# Substitutions in a minibinder against a head-tail adaptor protein

The target was a head-tail adaptor protein from Rhizobiaceae.

Target sequence: MRAGTLNRVIAVERLTTMLNENRTPVSAWTNIATLRAEVLQHAVDEAEADNGERDTDSITFRTRFFTGLTTADRIRFMDRLYNVKGFTEIGIRFGLEIRAVAA

Starting binder sequence: SEEEREEAENEEIAQASRQGIMTIARVQIRLAKTPEQARALFRRELRRYLESNREQIDAKLLALFHRHEGEWLREFLRDFEEYQRRKQ

The predicted pose of the binder on its target:
Amino acid sequence: MRAGTLNRVIAVERLTTMLNENRTPVSAWTNIATLRAEVLQHAVDEAEADNGERDTDSITFRTRFFTGLTTADRIRFMDRLYNVKGFTEIGIRFGLEIRAVAA
Amino acid sequence: SEEEREEAENEEIAQASRQGIMTIARVQIRLAKTPEQARALFRRELRRYLESNREQIDAKLLALFHRHEGEWLREFLRDFEEYQRRKQ
Repeated sequence: MRAGTLNRVIAVERLTTMLNENRTPVSAWTNIATLRAEVLQHAVDEAEADNGERDTDSITFRTRFFTGLTTADRIRFMDRLYNVKGFTEIGIRFGLEIRAVAA
Repeated sequence: SEEEREEAENEEIAQASRQGIMTIARVQIRLAKTPEQARALFRRELRRYLESNREQIDAKLLALFHRHEGEWLREFLRDFEEYQRRKQ
């Protein structure tokens, strides 16, 4: 089986600040990596949110090892955005478990 | 078929990756003064992306990146020419 059970595609995006033609700072979310991933858990709760959130949507991904992920990065999956909450190395440079919550 | 699904997945990965490579190269476009420097800039950023993601990129996917490289480079060179024209 190709890359085990990694049968989904996710993009890791990082906020990158750049200067335009007039040397004015602009920021853009930039794809820094595209990963094959397995969805280990996907929890969607449609309960009314007292803190202004309408739905709780959290996902745990398993990927091959990727260096440099931070909790400031976000995940694009099926055209939805998820903020990285944490990640854990699997084995020694074999993989990552990434926990993310819909933005 | 399984082969068709793999090919579609690889193309999806390549197109998502292209967006990142082009964005990073474009942010540095003012550093290139000549078309040759612009080509070197793009190729450097492509190489950096491939190395940073080497554990995610098998031989089939790598070949797909190489097949797209010419098209993506031509796109970048158009951006460079437009930048130079507007800067004058």

Every structure here, and every verdict on whether binding rose, fell or held steady, was computed rather than measured.

## Step 1: E9->R/E55->F

The E9->R/E55->F variant was compared with the starting design, and its predicted binding was far worse. Both binder glutamates had formed salt bridges, E9 with target R36 and E55 with target R93. The variant could not be placed reliably on the target. Losing those pairings and bringing a positive charge near R36 may have hurt, though neither substitution was tested alone. The start remained the working design.

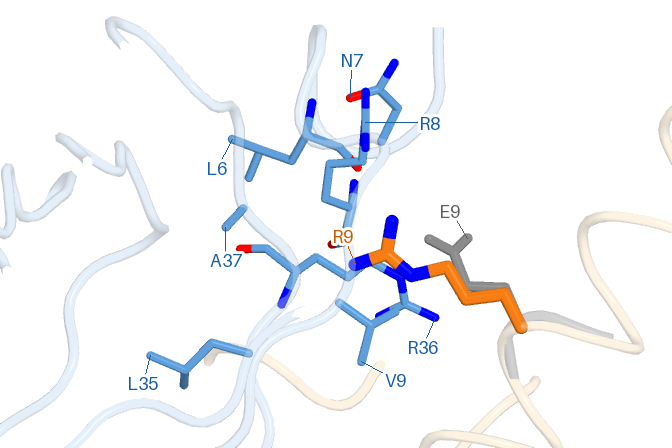
E9->R overlaid on the earlier pose, with the old side chain in gray, the new one in orange and target residues, including N7, V9 and R36, in blue. In every panel, a dashed line is a polar contact in that particular model; the text follows the consensus of the predictions, so the two can differ.

## Step 2: S17->Q

When S17->Q was made, predicted binding dropped sharply. S17, on the binder's first helix, had hydrogen-bonded to T34 on a target strand. Glutamine can form hydrogen bonds too, but it is much longer and may not have fitted. No dependable model of the complex emerged, and serine stayed.

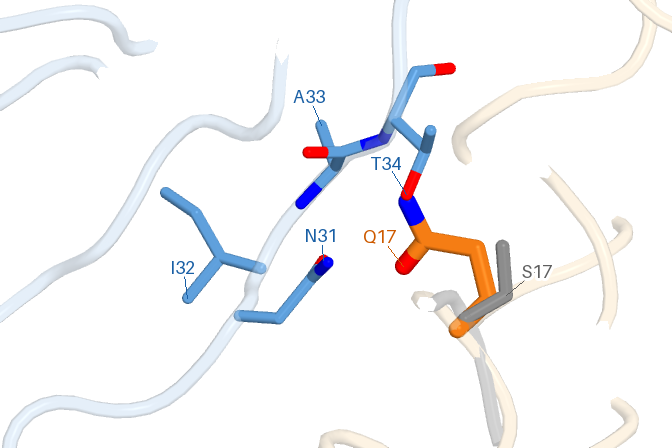
S17->Q overlaid on the earlier pose, beside target N31, I32, A33 and T34.

## Step 3: Y49->L

For the modelled complex, Y49->L was a strongly affinity-reducing change. Y49, on the binder's second helix, had rested against target I32 and A33 and hydrogen-bonded to both the side chain and backbone of T34. Leucine has neither the reach of the ring nor its hydroxyl, which probably explains why no convincing bound arrangement was found. Tyrosine was kept.

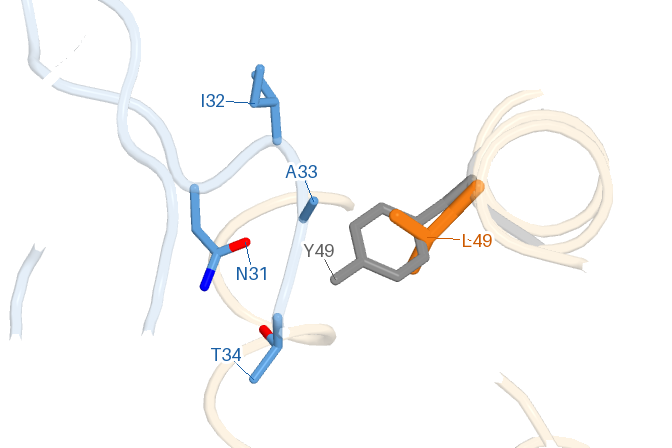
Y49->L overlaid on the earlier pose, with target residues N31 through T34.

## Step 4: S52->F

Next came S52->F, and the computed verdict was a severely impaired binder. S52, on the binder's second helix, had made no lasting contact with the target, and the variant's placement was uncertain, so the contacts did not explain the loss. The substitution was dropped.

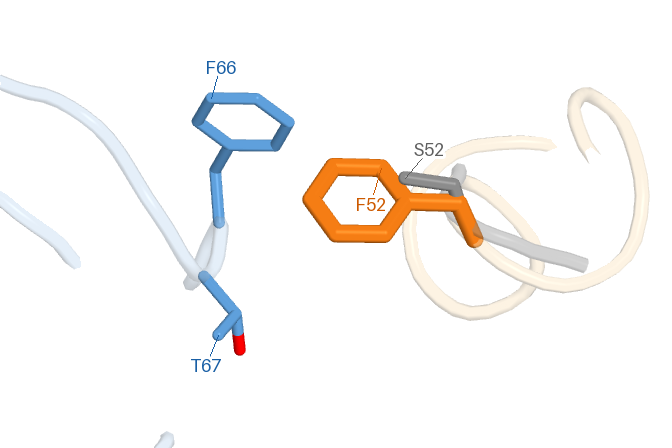
S52->F overlaid on the earlier pose, near target F66 and T67.

## Step 5: R30->H

With R30->H present, the binder's predicted hold on the target tightened. R30, on the binder's first helix, had had no consistent partner, whereas histidine settled against target N20 and the loop residue E21. The compact ring may have suited this spot better than a long, flexible arginine. Although binder A16 lost its contact with target T34, the variant became the working design.

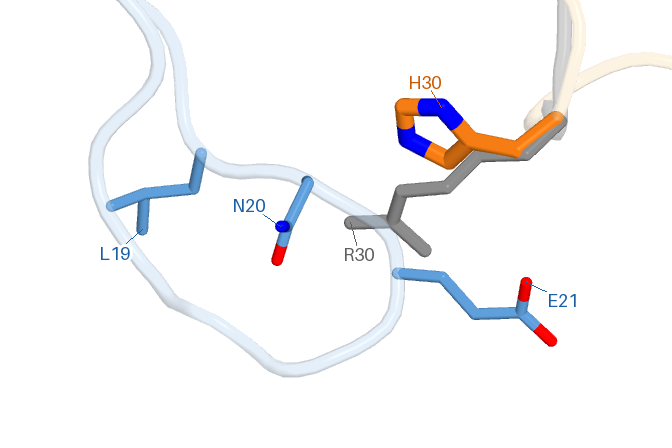
R30->H beside target L19, N20 and E21, with the old binder overlaid on the new pose.

## Step 6: S17->Y/Q56->M

Grafting S17->Y/Q56->M onto the working design greatly loosened its predicted grip. Binder S17 had hydrogen-bonded to target T34, while Q56, on the second helix, had touched target L35 and hydrogen-bonded to the backbone of F65. The variant had no trustworthy placement and was discarded. Crowding at position 17 would agree with the earlier glutamine result, but methionine may have contributed.

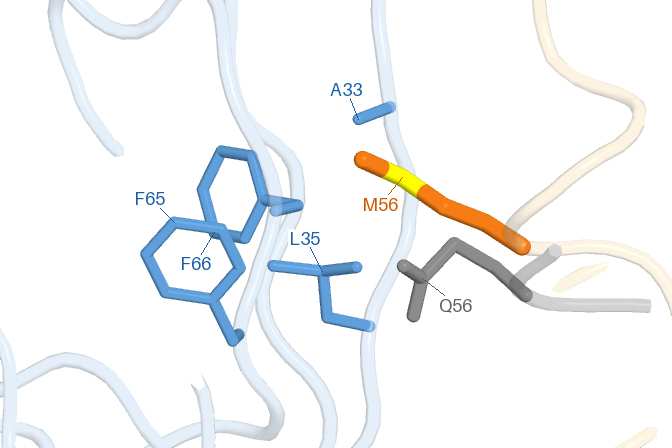
The Q56->M substitution, with target A33, L35, F65 and F66.

## Step 7: Q28->E

The Q28->E variant was weighed against the working design, and its computed binding was much worse. Q28, on the binder's first helix, had leaned on target M18, whereas glutamate kept no stable contact. The two side chains are nearly the same size, so the added negative charge was the likelier cause. Glutamine stayed.

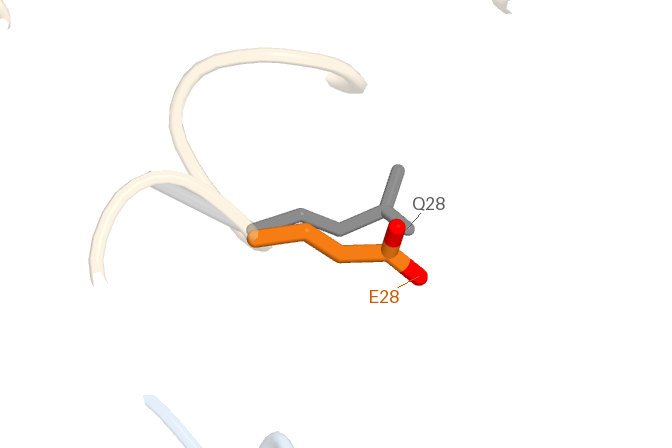
Q28->E with the old binder overlaid on the new pose and no target residue close enough to draw.

## Step 8: N53->H

Once N53->H was made, predicted binding fell steeply. N53, on the binder's second helix, had hydrogen-bonded to the backbone of target I32 and sat against A33. A backbone partner demands fairly exact geometry, which the larger histidine may have been unable to match. The complex could not be modelled with confidence, and asparagine was retained.

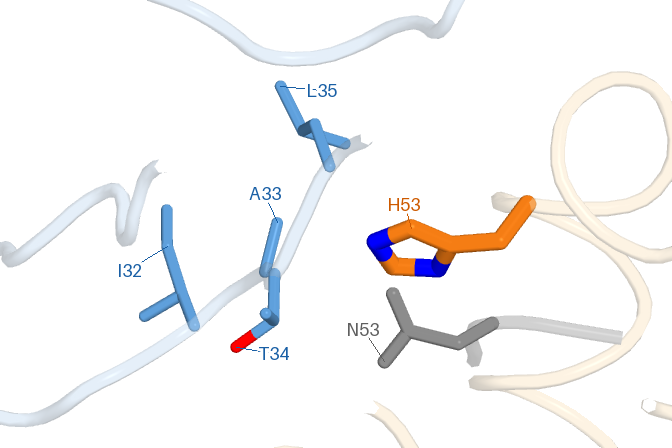
N53->H beside target I32, A33, T34 and L35.

## Step 9: E9->M/V27->M

In the modelled complex, E9->M/V27->M was an affinity-enhancing change. Both positions lay on the binder's first helix. M9 gave up the salt bridge to target R36 and instead lay against target N7, V9 and R36. Binder V27 had reached only target M18, while M27 also extended to target V26, S27 and A28. Binder T23 picked up a contact with target T30 as well.

Methionine's flexible, nonpolar chain can mould itself to a strand surface, so broader packing plausibly drove the gain, though the two contributions could not be separated. Both substitutions joined H30 in the working design.

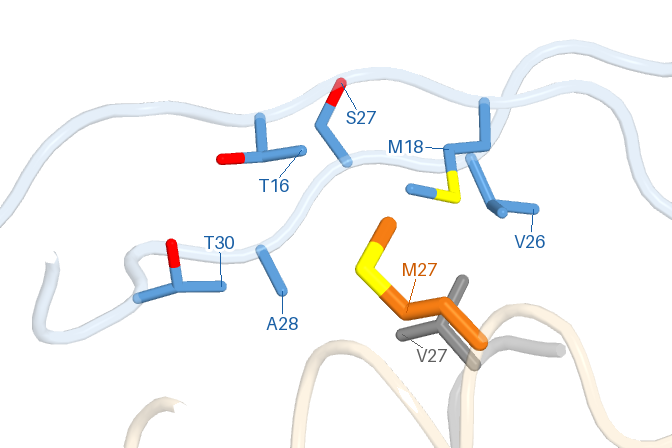
The V27->M substitution among target T16, M18, V26, S27, A28 and T30.

## Step 10: S17->A/I24->V

For S17->A/I24->V, the predicted verdict was a roughly equivalent binder. Alanine lost serine's hydrogen bond and only grazed target N31 and T34. Farther along the first helix, binder I24 had touched target T16, M18 and T30, while the shorter valine kept only T30. Binder Y49 traded packing against target A33 for N31, and binder I13 lost target R36.

Together with the glutamine and tyrosine variants, this suggested that small size mattered more at position 17 than the hydrogen bond. The working design was unchanged.

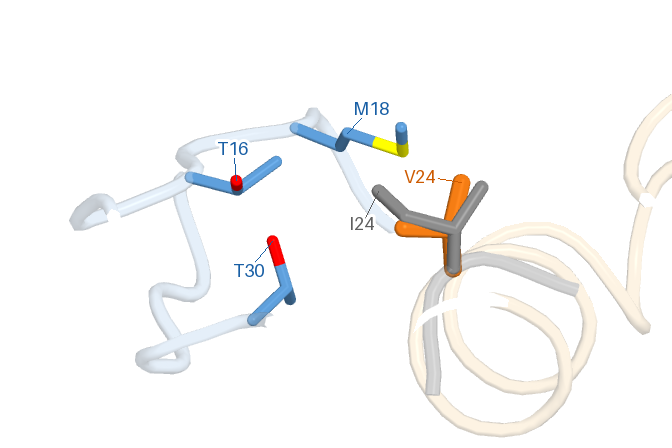
The I24->V substitution, with target T16, M18 and T30.

## Step 11: R5->E/Q56->P

With R5->E/Q56->P in place, the predicted hold stayed about the same. Position 5, early in the binder's first helix, had no regular target partner with either charge. Proline kept the contact with target L35 but could not donate a hydrogen bond to the F65 backbone.

Elsewhere, binder Q19 lost its hydrogen bonds to the target backbone, while binder H30 gained one to the backbone of target L19. These and several shifts in packing may have balanced out. Neither substitution was carried forward.

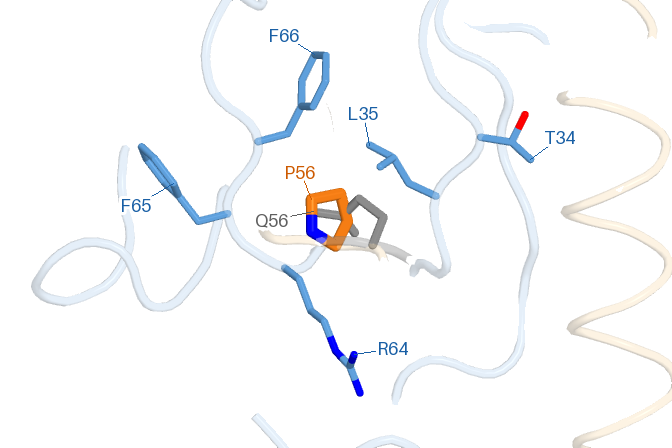
The Q56->P substitution near target T34, L35, R64, F65 and F66.

## Step 12: E6->D/Q56->W

Adding E6->D/Q56->W to the working design left its predicted grip essentially unchanged. On the binder's first helix, aspartate preserved the salt bridge to target R36 and added a hydrogen bond through its own backbone. Tryptophan lost the bond to target F65 but spread across T34, L35, R64 and F66. Binder S17 and Q19 also lost their hydrogen bonds, perhaps offsetting the extra packing. The pair was not adopted.

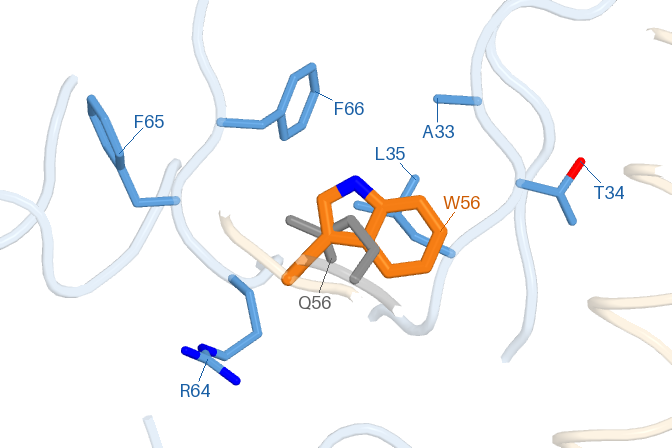
The Q56->W substitution among target residues including T34, L35, R64 and F66.

## Step 13: G20->Q/Q56->M

The G20->Q/Q56->M variant was set against the working design, and its modelled binding was far worse. G20, on the binder's first helix, had only brushed target T30 and N31. Glutamine pressed against both and hydrogen-bonded to the N31 backbone. Binder M56 touched target A33, L35 and F66, without the bond to F65.

Meanwhile, binder A16, S17 and Q19 lost hydrogen bonds to target N31, T34 and W29, respectively. A larger residue at position 20 may have disturbed the helix's seating. However, both variants containing M56 fared badly, so methionine could not be cleared. The pair was rejected.

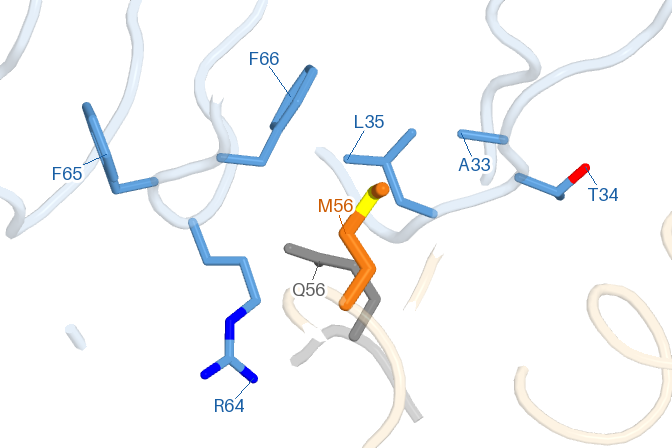
The Q56->M substitution among target residues including A33, L35, F65 and F66.

## Step 14: M9->L

When M9->L was made, predicted binding stayed roughly level. Leucine kept the contact with target N7 but lost those with V9 and R36, while binder Y49 gained packing against target N31. Methionine's full reach therefore seemed unnecessary here, although M9 remained in the working design.

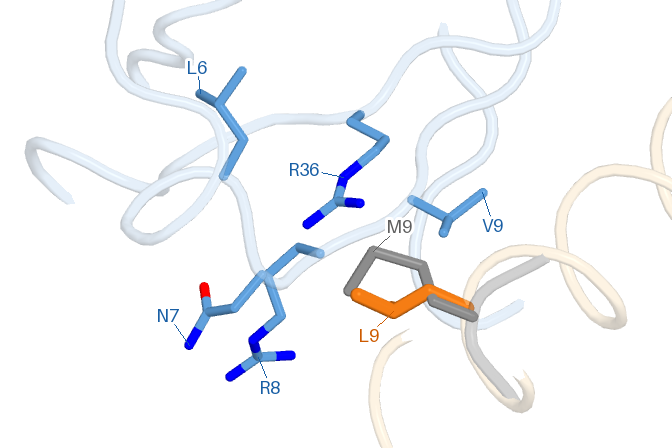
M9->L beside target L6, N7, R8, V9 and R36.

## Step 15: A16->S/K33->R

For the predicted complex, A16->S/K33->R was close to affinity-neutral. Serine kept alanine's backbone hydrogen bond to target N31, added side-chain bonds to N31 and T34, and nestled against T34. Binder position 33, in a loop, had no persistent contact before or after. The new bonds may have merely repaid the cost of taking a hydroxyl out of water. Neither substitution was kept.

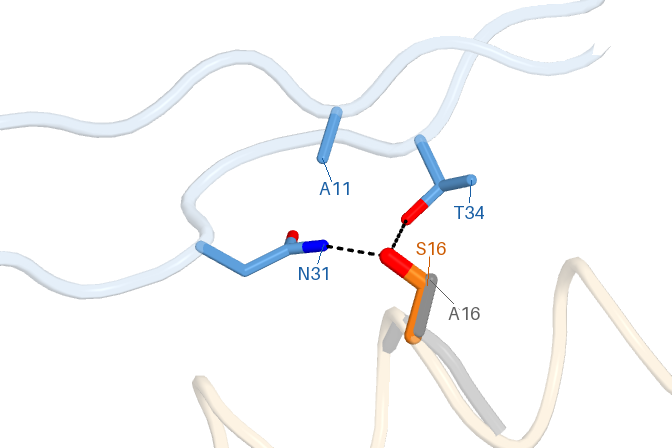
The A16->S substitution, with target A11, N31 and T34.

## Step 16: Q19->E/H30->K

On Q19->E/H30->K, the computed verdict was an impaired binder. Q19, on the binder's first helix, had hydrogen-bonded to the backbone of target W29 and N31. Glutamate, which lacks the amide's hydrogen bond donor, found no steady partner. Binder K30 still touched target E21 but no longer N20.

Target E21 also gained a salt bridge with binder K33 and lost a hydrogen bond with binder Y83. Either substitution could have caused the decline, and both were dropped.

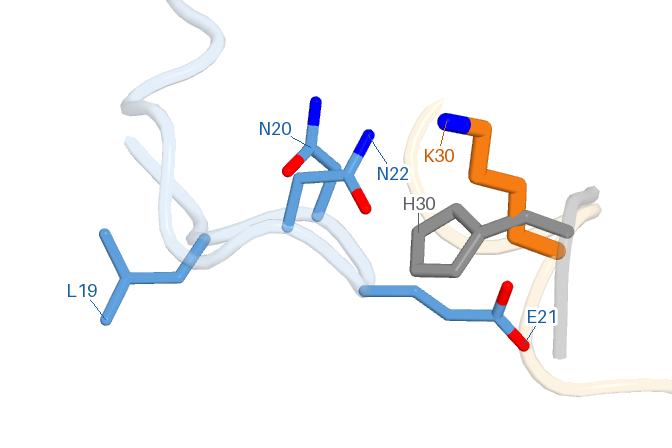
The H30->K substitution beside target L19, N20, E21 and N22.

## The best design

The best design in the series was the one from step 9, carrying E9->M/V27->M/R30->H. Its predicted binding was far better than that of the start, and its interface was modelled with confidence.

Final binder sequence: SEEEREEAMNEEIAQASRQGIMTIARMQIHLAKTPEQARALFRRELRRYLESNREQIDAKLLALFHRHEGEWLREFLRDFEEYQRRKQ

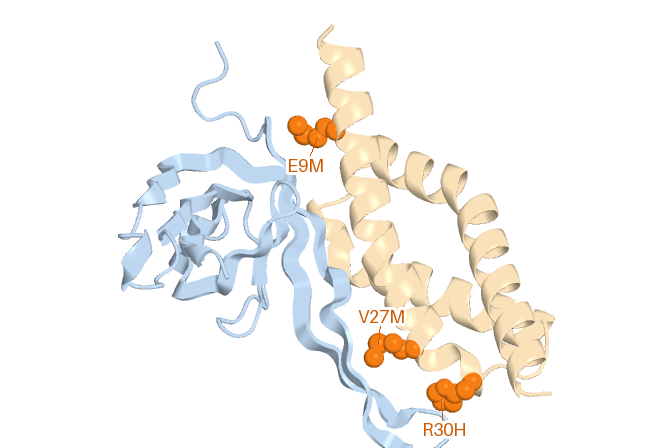
The whole final complex, with the target in pale blue, the binder in pale orange and the side chains that differ from the start as orange spheres.

## What this target wants from a binder

The predictions favored helices seated closely against the target's strands, especially from W29 to R36. On the binder's second helix, Y49 and N53 appeared central, each combining packing with a hydrogen bond to the target backbone. On the first helix, the models favored a small residue at position 17 and neutral glutamine at 28. Keeping G20 and Q19 also looked prudent, though that evidence came from paired substitutions.

Around this core, the predictions preferred histidine at binder position 30, against target N20 and E21. They also favored methionines at 9 and 27 as a pair, packing near target N7 and M18, with leucine serving about as well at 9. Binder position 56 accepted glutamine, proline or tryptophan in the combinations tried, while methionine remained suspect.

The models argued against bulk at binder positions 17 and 52, negative charge at 28, leucine at 49 and histidine at 53, as well as arginine at 9 combined with phenylalanine at 55. Extra contacts alone did not reliably improve predicted binding, particularly when existing hydrogen bonds along the target's strands were lost in exchange.